Designing an antibody Fv against a Sphingomonas DUF4102 domain-containing protein

The target is a DUF4102 domain-containing protein from Sphingomonas: MALTALAIRNAKPRAKPHKLADAHSLYLLITPSGAKYWRLGYRFLDKQKTLALGVWPDVGLAEARDKRDAARKLIADSVDPLIETRRRKLCAQIDATIFQGCRRGMVS

The starting Fv, with VH and VL each numbered sequentially: VH: QVKLQQSGAEFVKAGASVKLSCKTSGYTSTIYIVHWVKQSPGQGLEWIGEILADEGQTNYNQKFKGKATLTVDKSSSTAYMHLNSLTSEDSAVYYCTSTNEDDISWGQGTTVTVSS VL: DIELTQSPLSLPVSLGDQASISCTSSQSLLDSDGKNTLHWYLQKPGQSPKLLIYTASNLDSGVPDRFSGSGSGTDFTLKISRVEAADLGIYFCSQAEQNPITFGGGTKLEIK

Here is the predicted structure of the unmutated complex.
């Protein structure tokens, strides 16, 4: 059953964490305090894994679905999206450092 | 079977800091959430905050922001709570709890006693 | 913050008595689906709290059916049809309708 923004907004916490499922193994994890986290369940190399896709409402339903679809493409190409996310973060940090150290007149 | 083992009692002076630990076992393949709860004789139970054991994301009671900092070490399955700038009002029993979709487990509690 | 007021603070009973504990919320805990985010915990002497009842009226797994919960909106009640020695301790209500999670002040169920 596909989620709606209204169902997400109205979802109430329970004494135990619970999930509201969307399609293709995307779900919203609702904590006992009422925090709402986007997660994607997936299998990679015969291991069950979970990818964090962000926090409601900072990441809305449409953006969560876009992130799910991007992750699913990586899985289809035999790339672990968890490892790819770490690699992209590291490369972004390296690029920012290179830009800081590679100002005009400093880098040949 | 899920078990939570909390660190031992703390006897500290006002102004000091303390770091409490909560080691979990039996959740090795399950996403779980660790909550911290303060129990004072005159105030009952107060929820301090929660931390996701896998991602380290936190949600705090605003009252305890600045007082408590929650962290997790995934490799040792241990959650931590750091309490700073202690006063006598921080003297309490502190519980960790661990929850997943099936179970809620509570640690045995850690007594913190703050002297002036 | 949502405040929860429990009554009575102390409830002396004889074994076999019926017991009734009240929890009143400063704001409604009822959602649009008719569910109340109100939970009950029991802390037995020398032990940590344990969940008894969730969402006002649902018994947690393994909780005897002599426990029941009722109420809606702002007024909630926990009842024990026949008190046993294992039921003694402090009962807390809790809400998660709004952050932060808050607790009632507790009701001590004790032998008179």
């Amino acid at each position: 059953m596909a989620l709606t923004a209204l169902a997400i907004r109205n979802a109430k916490p329970r004494a135990k964490p619970h999930k509201l499922a969307d399609a293709h193994s995307l779900y919203l994890l609702i904590t006992p305090s009422g925090a709402k986290y986007w997660r994607l369940g997936y299998r990679f190399l015969d291991k069950q894994k979970t990818l964090a896709l962000g926090v409601w409402p900072d990441v809305g339903l449409a953006e969560a679905r876009d992130k799910r679809d991007a992750a699913r493409k990586l899985i289809a190409d035999s790339v672990d999206p968890l490892i790819e996310t770490r690699r992209r973060k590291l490369c972004a940090q390296i690029d920012a450092t290179i830009f800081q150290g590679c100002r005009r007149g400093m880098v040949s | 079977q899920v078990k939570l083992q909390q660190s031992g009692a703390e006897f500290v002076k006002a102004g000091a800091s303390v770091k409490l630990s909560c080691k979990t076992s039996g959740y090795t393949s399950t996403i779980y959430i660790v909550h911290w709860v303060k129990q004072s004789p005159g105030q009952g139970l107060e929820w301090i905050g929660e931390i996701l054991a896998d991602e380290g994301q936190t949600n705090y009671n605003q009252k305890f922001k600045g007082k408590a900092t929650l962290t997790v070490d995934k490799s040792s399955s241990t959650a931590y709570m750091h309490l700073n700038s202690l006063t006598s009002e921080d003297s309490a029993v502190y519980y960790c709890t661990s929850t997943n979709e099936d179970d809620i487990s509570w640690g045995q509690g850690t007594t913190v006693t703050v002297s002036s | 913050d949502i405040e929860l007021t429990q009554s009575p603070l102390s409830l002396p009973v004889s074994l076999g008595d019926q017991a009734s504990i009240s929890c009143t919320s400063s704001q409604s805990l009822l959602d649009s689906d008719g569910k109340n985010t109100l939970h009950w915990y029991l802390q037995k002497p020398g032990q940590s709290p344990k969940l008894l009842i969730y969402t006002a009226s649902n018994l947690d797994s393994g909780v005897p059916d002599r426990f029941s919960g009722s109420g809606s909106g702002t007024d909630f009640t926990l009842k024990i049809s026949r008190v046993e020695a294992a039921d003694l301790g402090i009962y807390f209500c809790s809400q998660a309708e709004q952050n932060p999670i808050t607790f009632g002040g507790g009701t001590k169920l004790e032998i008179k």

Every structure and outcome here is computed by a predictive model, not measured in an assay.

With the starting Fv as the parent, what do VH D102P and VL T37V do together? VH Asp102 hydrogen-bonds through its backbone to target Lys16, and VL Thr37 grazes target Pro13.

Prediction: The pair is predicted to diminish binding sharply, leaving no reliable bound arrangement. Proline restricts the backbone and lacks an amide hydrogen, so it may disturb CDR-H3 beside target Lys16, but the two effects cannot be separated. The parent stays.

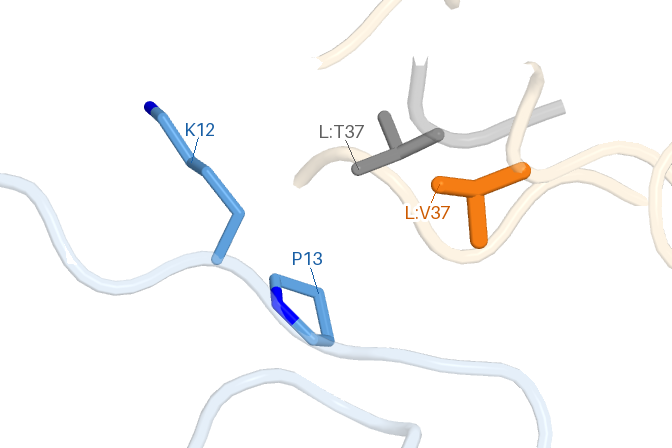
VL T37V is shown with target Lys12 and Pro13, with the old side chain gray, the new one orange and target residues blue. Here and below, any dashes link polar atoms that lie close in one sampled model; the text follows the consensus of the predictions, so the two can differ.

VH Thr30, in CDR-H1, has no lasting contact with the target. What follows from VH T30D?

Prediction: Modelled binding is about the same, and the parent is kept. Aspartate finds no steady partner either, which probably explains why the added charge matters so little.

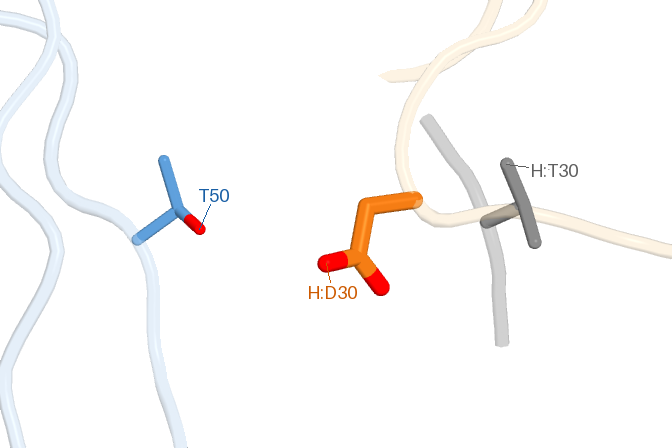
VH T30D is shown with target Thr50.

How does VH D102I fare, given that the parent's aspartate bonds to target Lys16 through its backbone?

Prediction: This replacement is predicted to diminish binding and is dropped. Isoleucine keeps the backbone hydrogen bond, so the contacts do not explain the loss. A branched, nonpolar side chain may be a poorer neighbor for the lysine than an acid is.

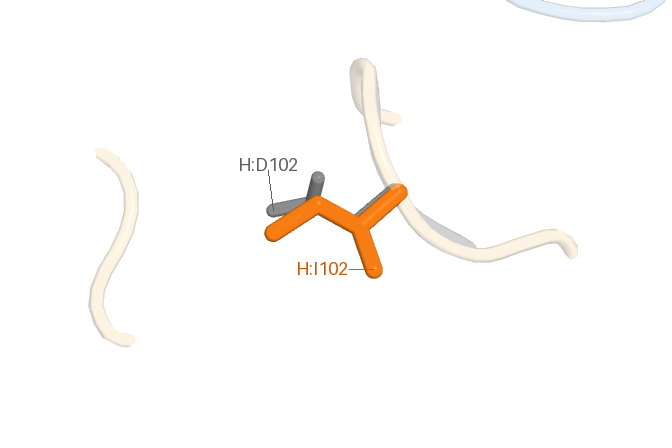
VH D102I is shown, with no target residue near enough to draw.

VH Leu52, in CDR-H2, rests against target Tyr37. What happens with VH L52D?

Prediction: Binding is predicted to diminish greatly, so leucine stays. The mutant cannot be placed on the target with confidence. Aspartate offers the aromatic ring little nonpolar surface and is costly to strip of water, a likely reason for the loss.

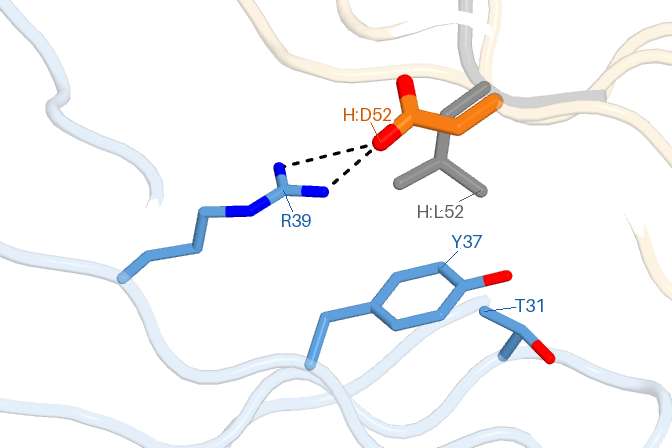
VH L52D appears with target Thr31, Tyr37 and Arg39.

What about VH L52H combined with VL D31G? The leucine touches target Tyr37, while VL Asp31 in CDR-L1 lies against target Lys12.

Prediction: This mutant is expected to diminish binding severely and is set aside, with no dependable model of its complex. Histidine may match the tyrosine less well in shape and polarity, and glycine removes an acidic side chain beside a lysine. Either or both could be responsible.

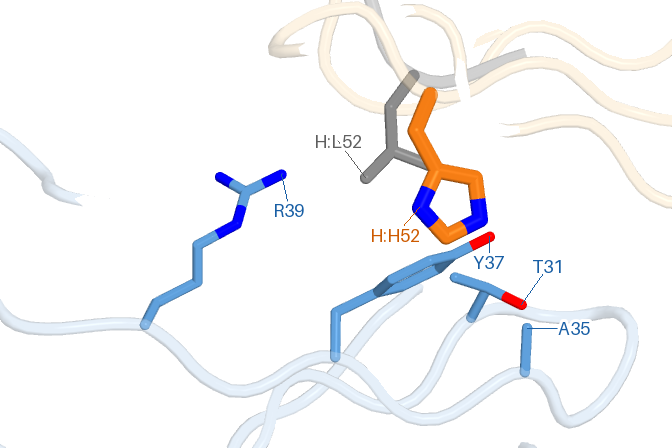
VH L52H, laid onto the parent's pose, appears with target Thr31, Ala35, Tyr37 and Arg39.

VH Asp54, in CDR-H2, forms a salt bridge with target Arg39. What does VH D54N do?

Prediction: The amide is predicted to diminish binding, and aspartate is retained. VH Asn54 has no steady contact. VH Glu55 leaves target Ala52 and pairs with the arginine, while VH Ile31 gains contact with target Lys19. These shifts apparently do not make up for the charge lost at VH position 54.

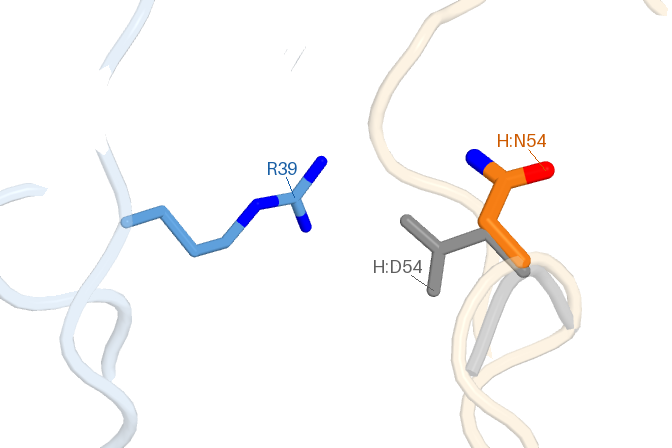
VH D54N is shown with target Arg39.

VH D102E lengthens the CDR-H3 side chain whose backbone bonds to target Lys16. How does this mutant compare with the parent?

Prediction: Computed binding is essentially unchanged, and the parent stands. Glutamate preserves the backbone bond. Since isoleucine also preserves it yet does worse, charge or polarity seems to matter more here than exact length.

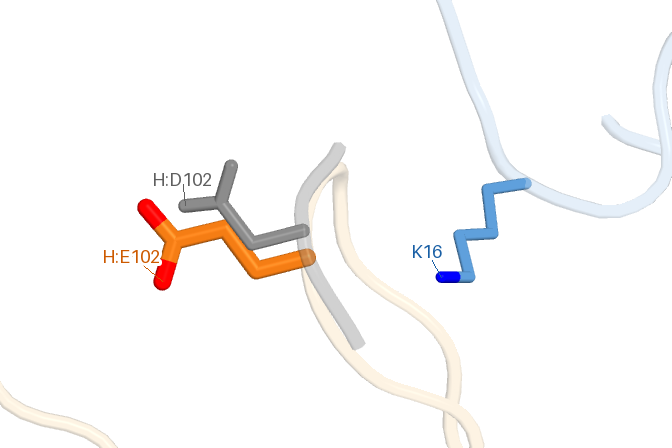
VH D102E is shown with target Lys16.

Next door, VH Glu101 makes a salt bridge with target Lys19. What is the effect of VH E101V?

Prediction: Valine is predicted to diminish binding and is not kept. It only brushes target Lys16 and Pro17. A short, uncharged side chain cannot pair with a lysine, which plausibly accounts for the decline.

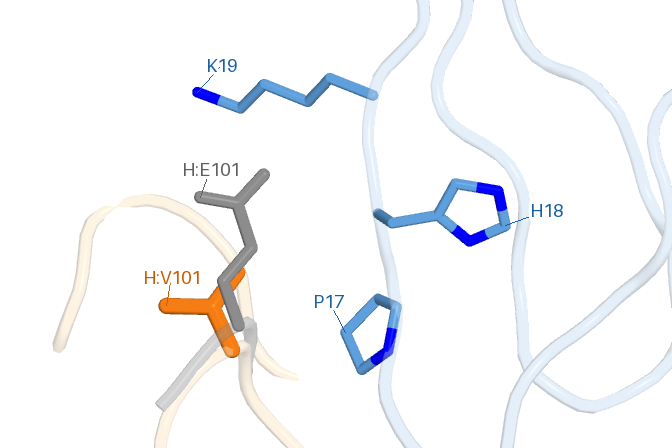
VH E101V appears with target Pro17, His18 and Lys19.

In CDR-H2, VH Glu55 lies against target Ala52. What does VH E55H bring?

Prediction: Histidine is predicted to boost binding, and this mutant becomes the parent. VH His55 fits against target Arg39, Leu51 and Ala52 and hydrogen-bonds to target Thr50, including its backbone. VH Asp54 also gains a hydrogen bond to that threonine, though VL Glu97 loses its packing against target Lys12. A ring offering both a flat surface and hydrogen-bonding nitrogens probably suits these target strands better than a flexible acid.

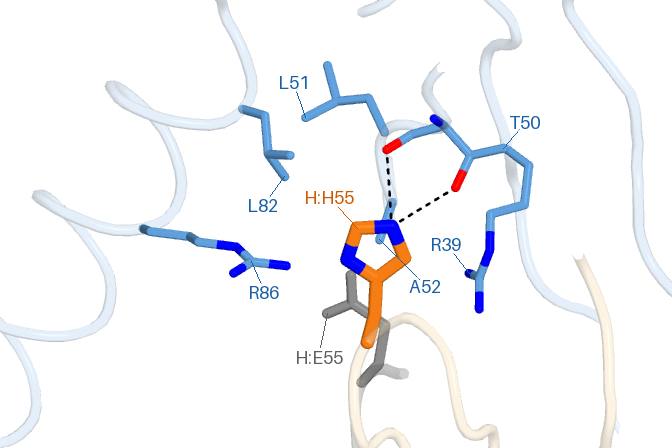
VH E55H is shown with target Arg39, Thr50, Leu51, Ala52, Leu82 and Arg86.

What happens when VH N100D and VH D102N are made together? In CDR-H3, VH Asn100 skims target Lys16 and Pro17, and VH Asp102 has its backbone bond to that lysine.

Prediction: Little change in binding is expected, and neither replacement is carried forward. Both positions keep their contacts. The negative charge simply moves along the loop, so its exact location may be unimportant, although opposing effects could also cancel.

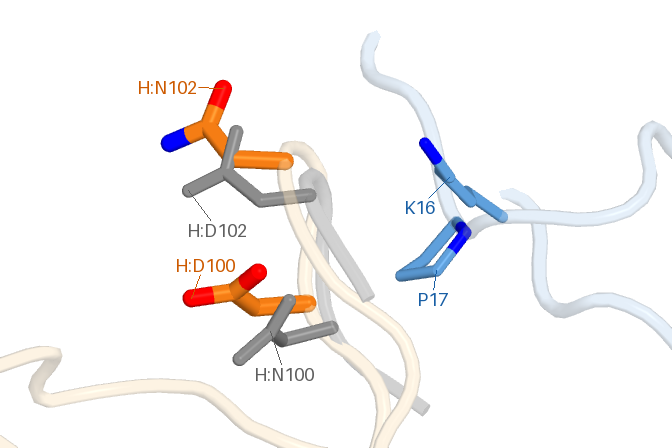
VH N100D and VH D102N appear with target Lys16 and Pro17.

In the current parent, VH Asn59 of CDR-H2 hydrogen-bonds to target Ser33 and touches target Ala35, while VH Glu101 only lightly meets target Lys16, Pro17 and Lys19. How do VH N59L and VH E101S fare together?

Prediction: They are predicted to diminish binding steeply, and the parent remains. No trustworthy bound structure emerges. Leucine cannot supply the side-chain hydrogen bond, and serine removes an acid near the lysines, as valine does at that position. Both losses may contribute.

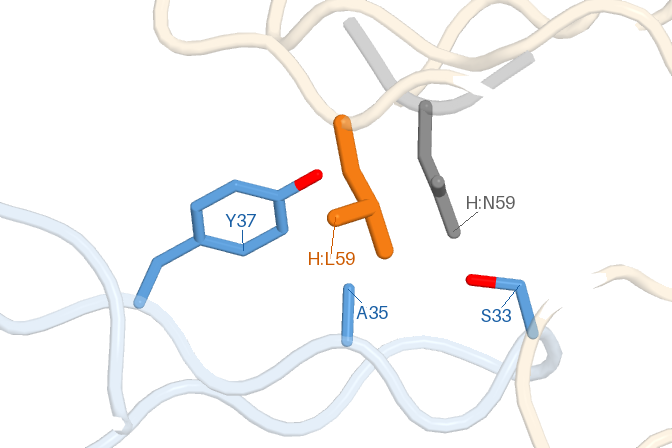
VH N59L is shown with target Ser33, Ala35 and Tyr37.

VH Ile31, in CDR-H1, now sits against target Tyr27 and Leu29. What follows from VH I31W?

Prediction: The replacement is predicted to boost binding and joins VH E55H in the parent. Tryptophan keeps target Leu29 and trades target Tyr27 for Pro17 and Lys19. Its broad ring probably covers these aliphatic surfaces more fully. The gain comes even though VH Asp54 and His55 lose hydrogen bonding to the side chain of target Thr50, and the histidine no longer rests on target Arg39.

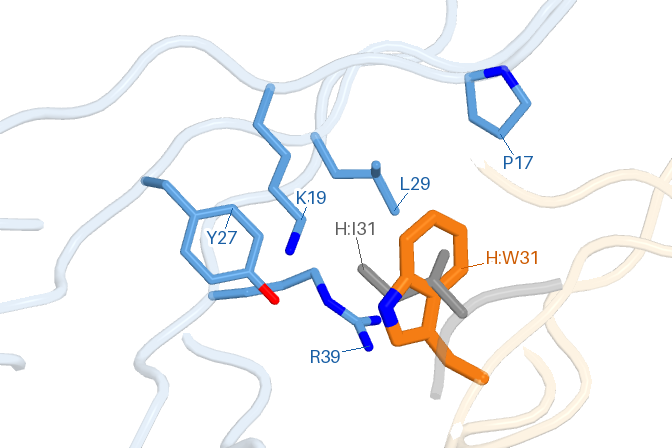
VH I31W appears with target Pro17, Lys19, Tyr27, Leu29 and Arg39.

What do VH L52N and VH T58G do as a pair? Both CDR-H2 positions meet target Tyr37, VH Leu52 by packing and VH Thr58 through a backbone hydrogen bond.

Prediction: Modelled binding diminishes drastically, with no clear placement on the target, and both are discarded. Glycine may loosen the backbone, and asparagine gives up nonpolar surface. Neither is isolated, but the result agrees with the other mutants that put a polar residue in place of VH Leu52.

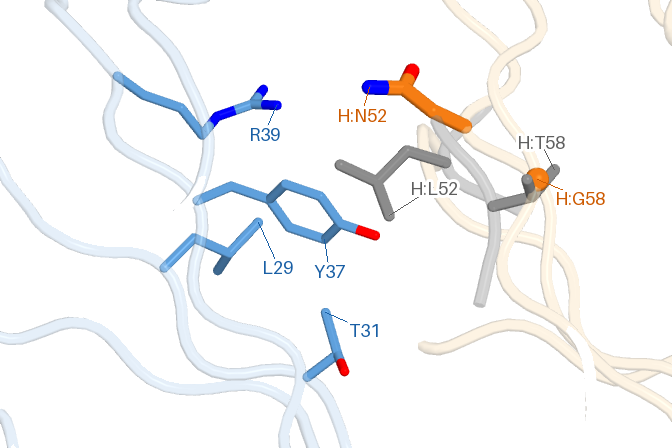
VH L52N and VH T58G, laid onto the parent's pose, appear with target Leu29, Thr31, Tyr37 and Arg39.

VH Gln57 in CDR-H2 leans on target Tyr37, and VL Pro100 in CDR-L3 has no persistent target contact. What is the result of VH Q57E with VL P100V?

Prediction: Together they are predicted to boost binding, and both enter the parent. VH Glu57 stays on the tyrosine and adds a salt bridge to target Arg39, while VL Val100 just reaches target Ser33. VH His55 regains its lost contacts with target Arg39 and Thr50, and VL Ala96 meets target Ser33. VH Glu50 loses its bond to that serine's backbone, and VL Asp60 its salt bridge to target Lys16. The new charge pair is an appealing explanation, but a change in CDR-L3 shape may also help.

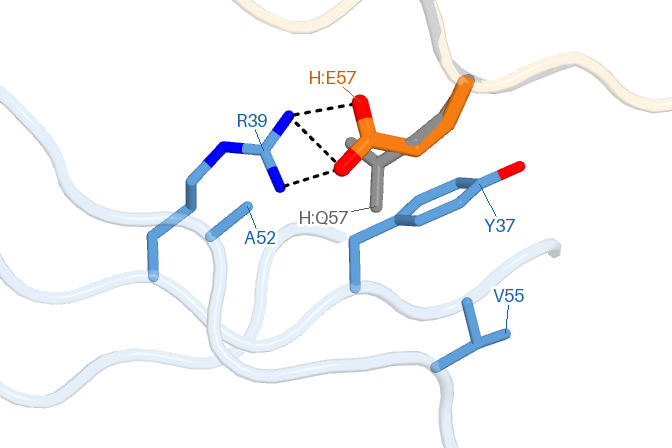
VH Q57E is shown with target Tyr37, Arg39, Ala52 and Val55.

VH Trp31 now covers target Pro17 and Leu29, while VH Glu50 in CDR-H2 hydrogen-bonds to target Thr31 and Ser33 and packs against the threonine. What happens with VH W31V and VH E50Y?

Prediction: This mutant is predicted to diminish binding greatly and is not adopted. Valine reaches only target Leu29, and tyrosine touches target Thr31 without the hydrogen bonds. VH Trp47, VH Asn59 and VL Ala96 lose packing against target Ser33, Ala35 and Pro13, respectively. New contacts from VH Asp54, His55 and Glu101 to target Thr50, Ala52 and His18 do not compensate. Valine may be too small and tyrosine too bulky, but their shares are unknown.

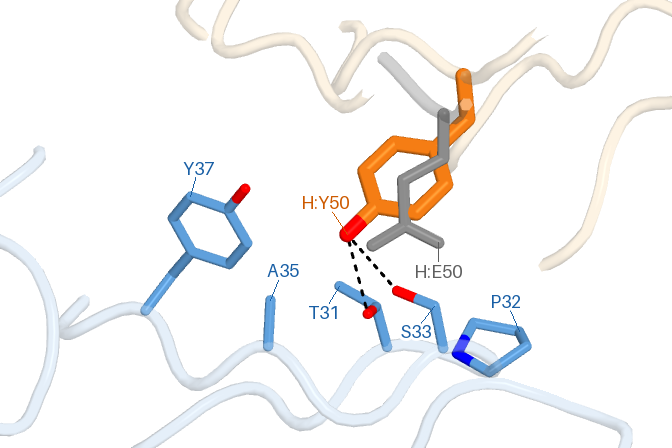
VH E50Y appears with target Thr31, Pro32, Ser33, Ala35 and Tyr37.

The best design overall carries VH I31W, E55H and Q57E with VL P100V, and is predicted to bind far better than the starting Fv: VH: QVKLQQSGAEFVKAGASVKLSCKTSGYTSTWYIVHWVKQSPGQGLEWIGEILADHGETNYNQKFKGKATLTVDKSSSTAYMHLNSLTSEDSAVYYCTSTNEDDISWGQGTTVTVSS VL: DIELTQSPLSLPVSLGDQASISCTSSQSLLDSDGKNTLHWYLQKPGQSPKLLIYTASNLDSGVPDRFSGSGSGTDFTLKISRVEAADLGIYFCSQAEQNVITFGGGTKLEIK

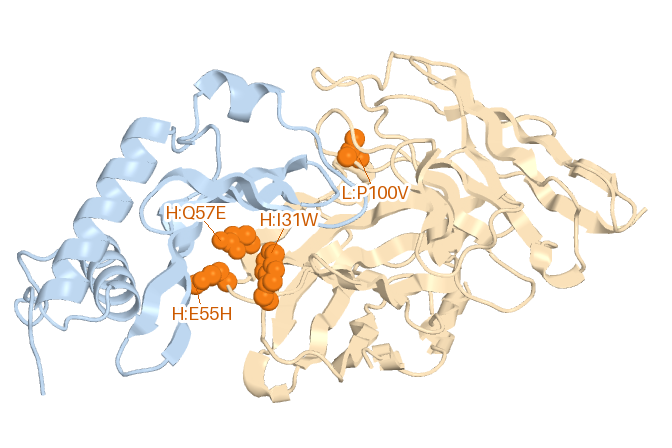
The whole final complex shows the target in pale blue and the binder in pale orange, with side chains that differ from the start as orange spheres.

For this target, the predictions favor a CDR-H2 that combines nonpolar packing with well-placed acids. VH Leu52 lies on target Tyr37, VH Asp54 and Glu57 pair with target Arg39, and the ring of VH His55 packs nearby while bonding to target Thr50. The benefit of VH Glu57 is seen only alongside VL Val100. In CDR-H1, a large aromatic residue at VH position 31 is favored over target Pro17 and Leu29.

The predictions also favor keeping the hydrogen-bonding side chains of VH Glu50 and Asn59 beside target Ser33, though that evidence comes from paired replacements, and keeping CDR-H3 acidic near target Lys16 and Lys19. They argue against polar replacements for VH Leu52, neutralizing VH Asp54, and putting nonpolar residues at VH positions 101 and 102.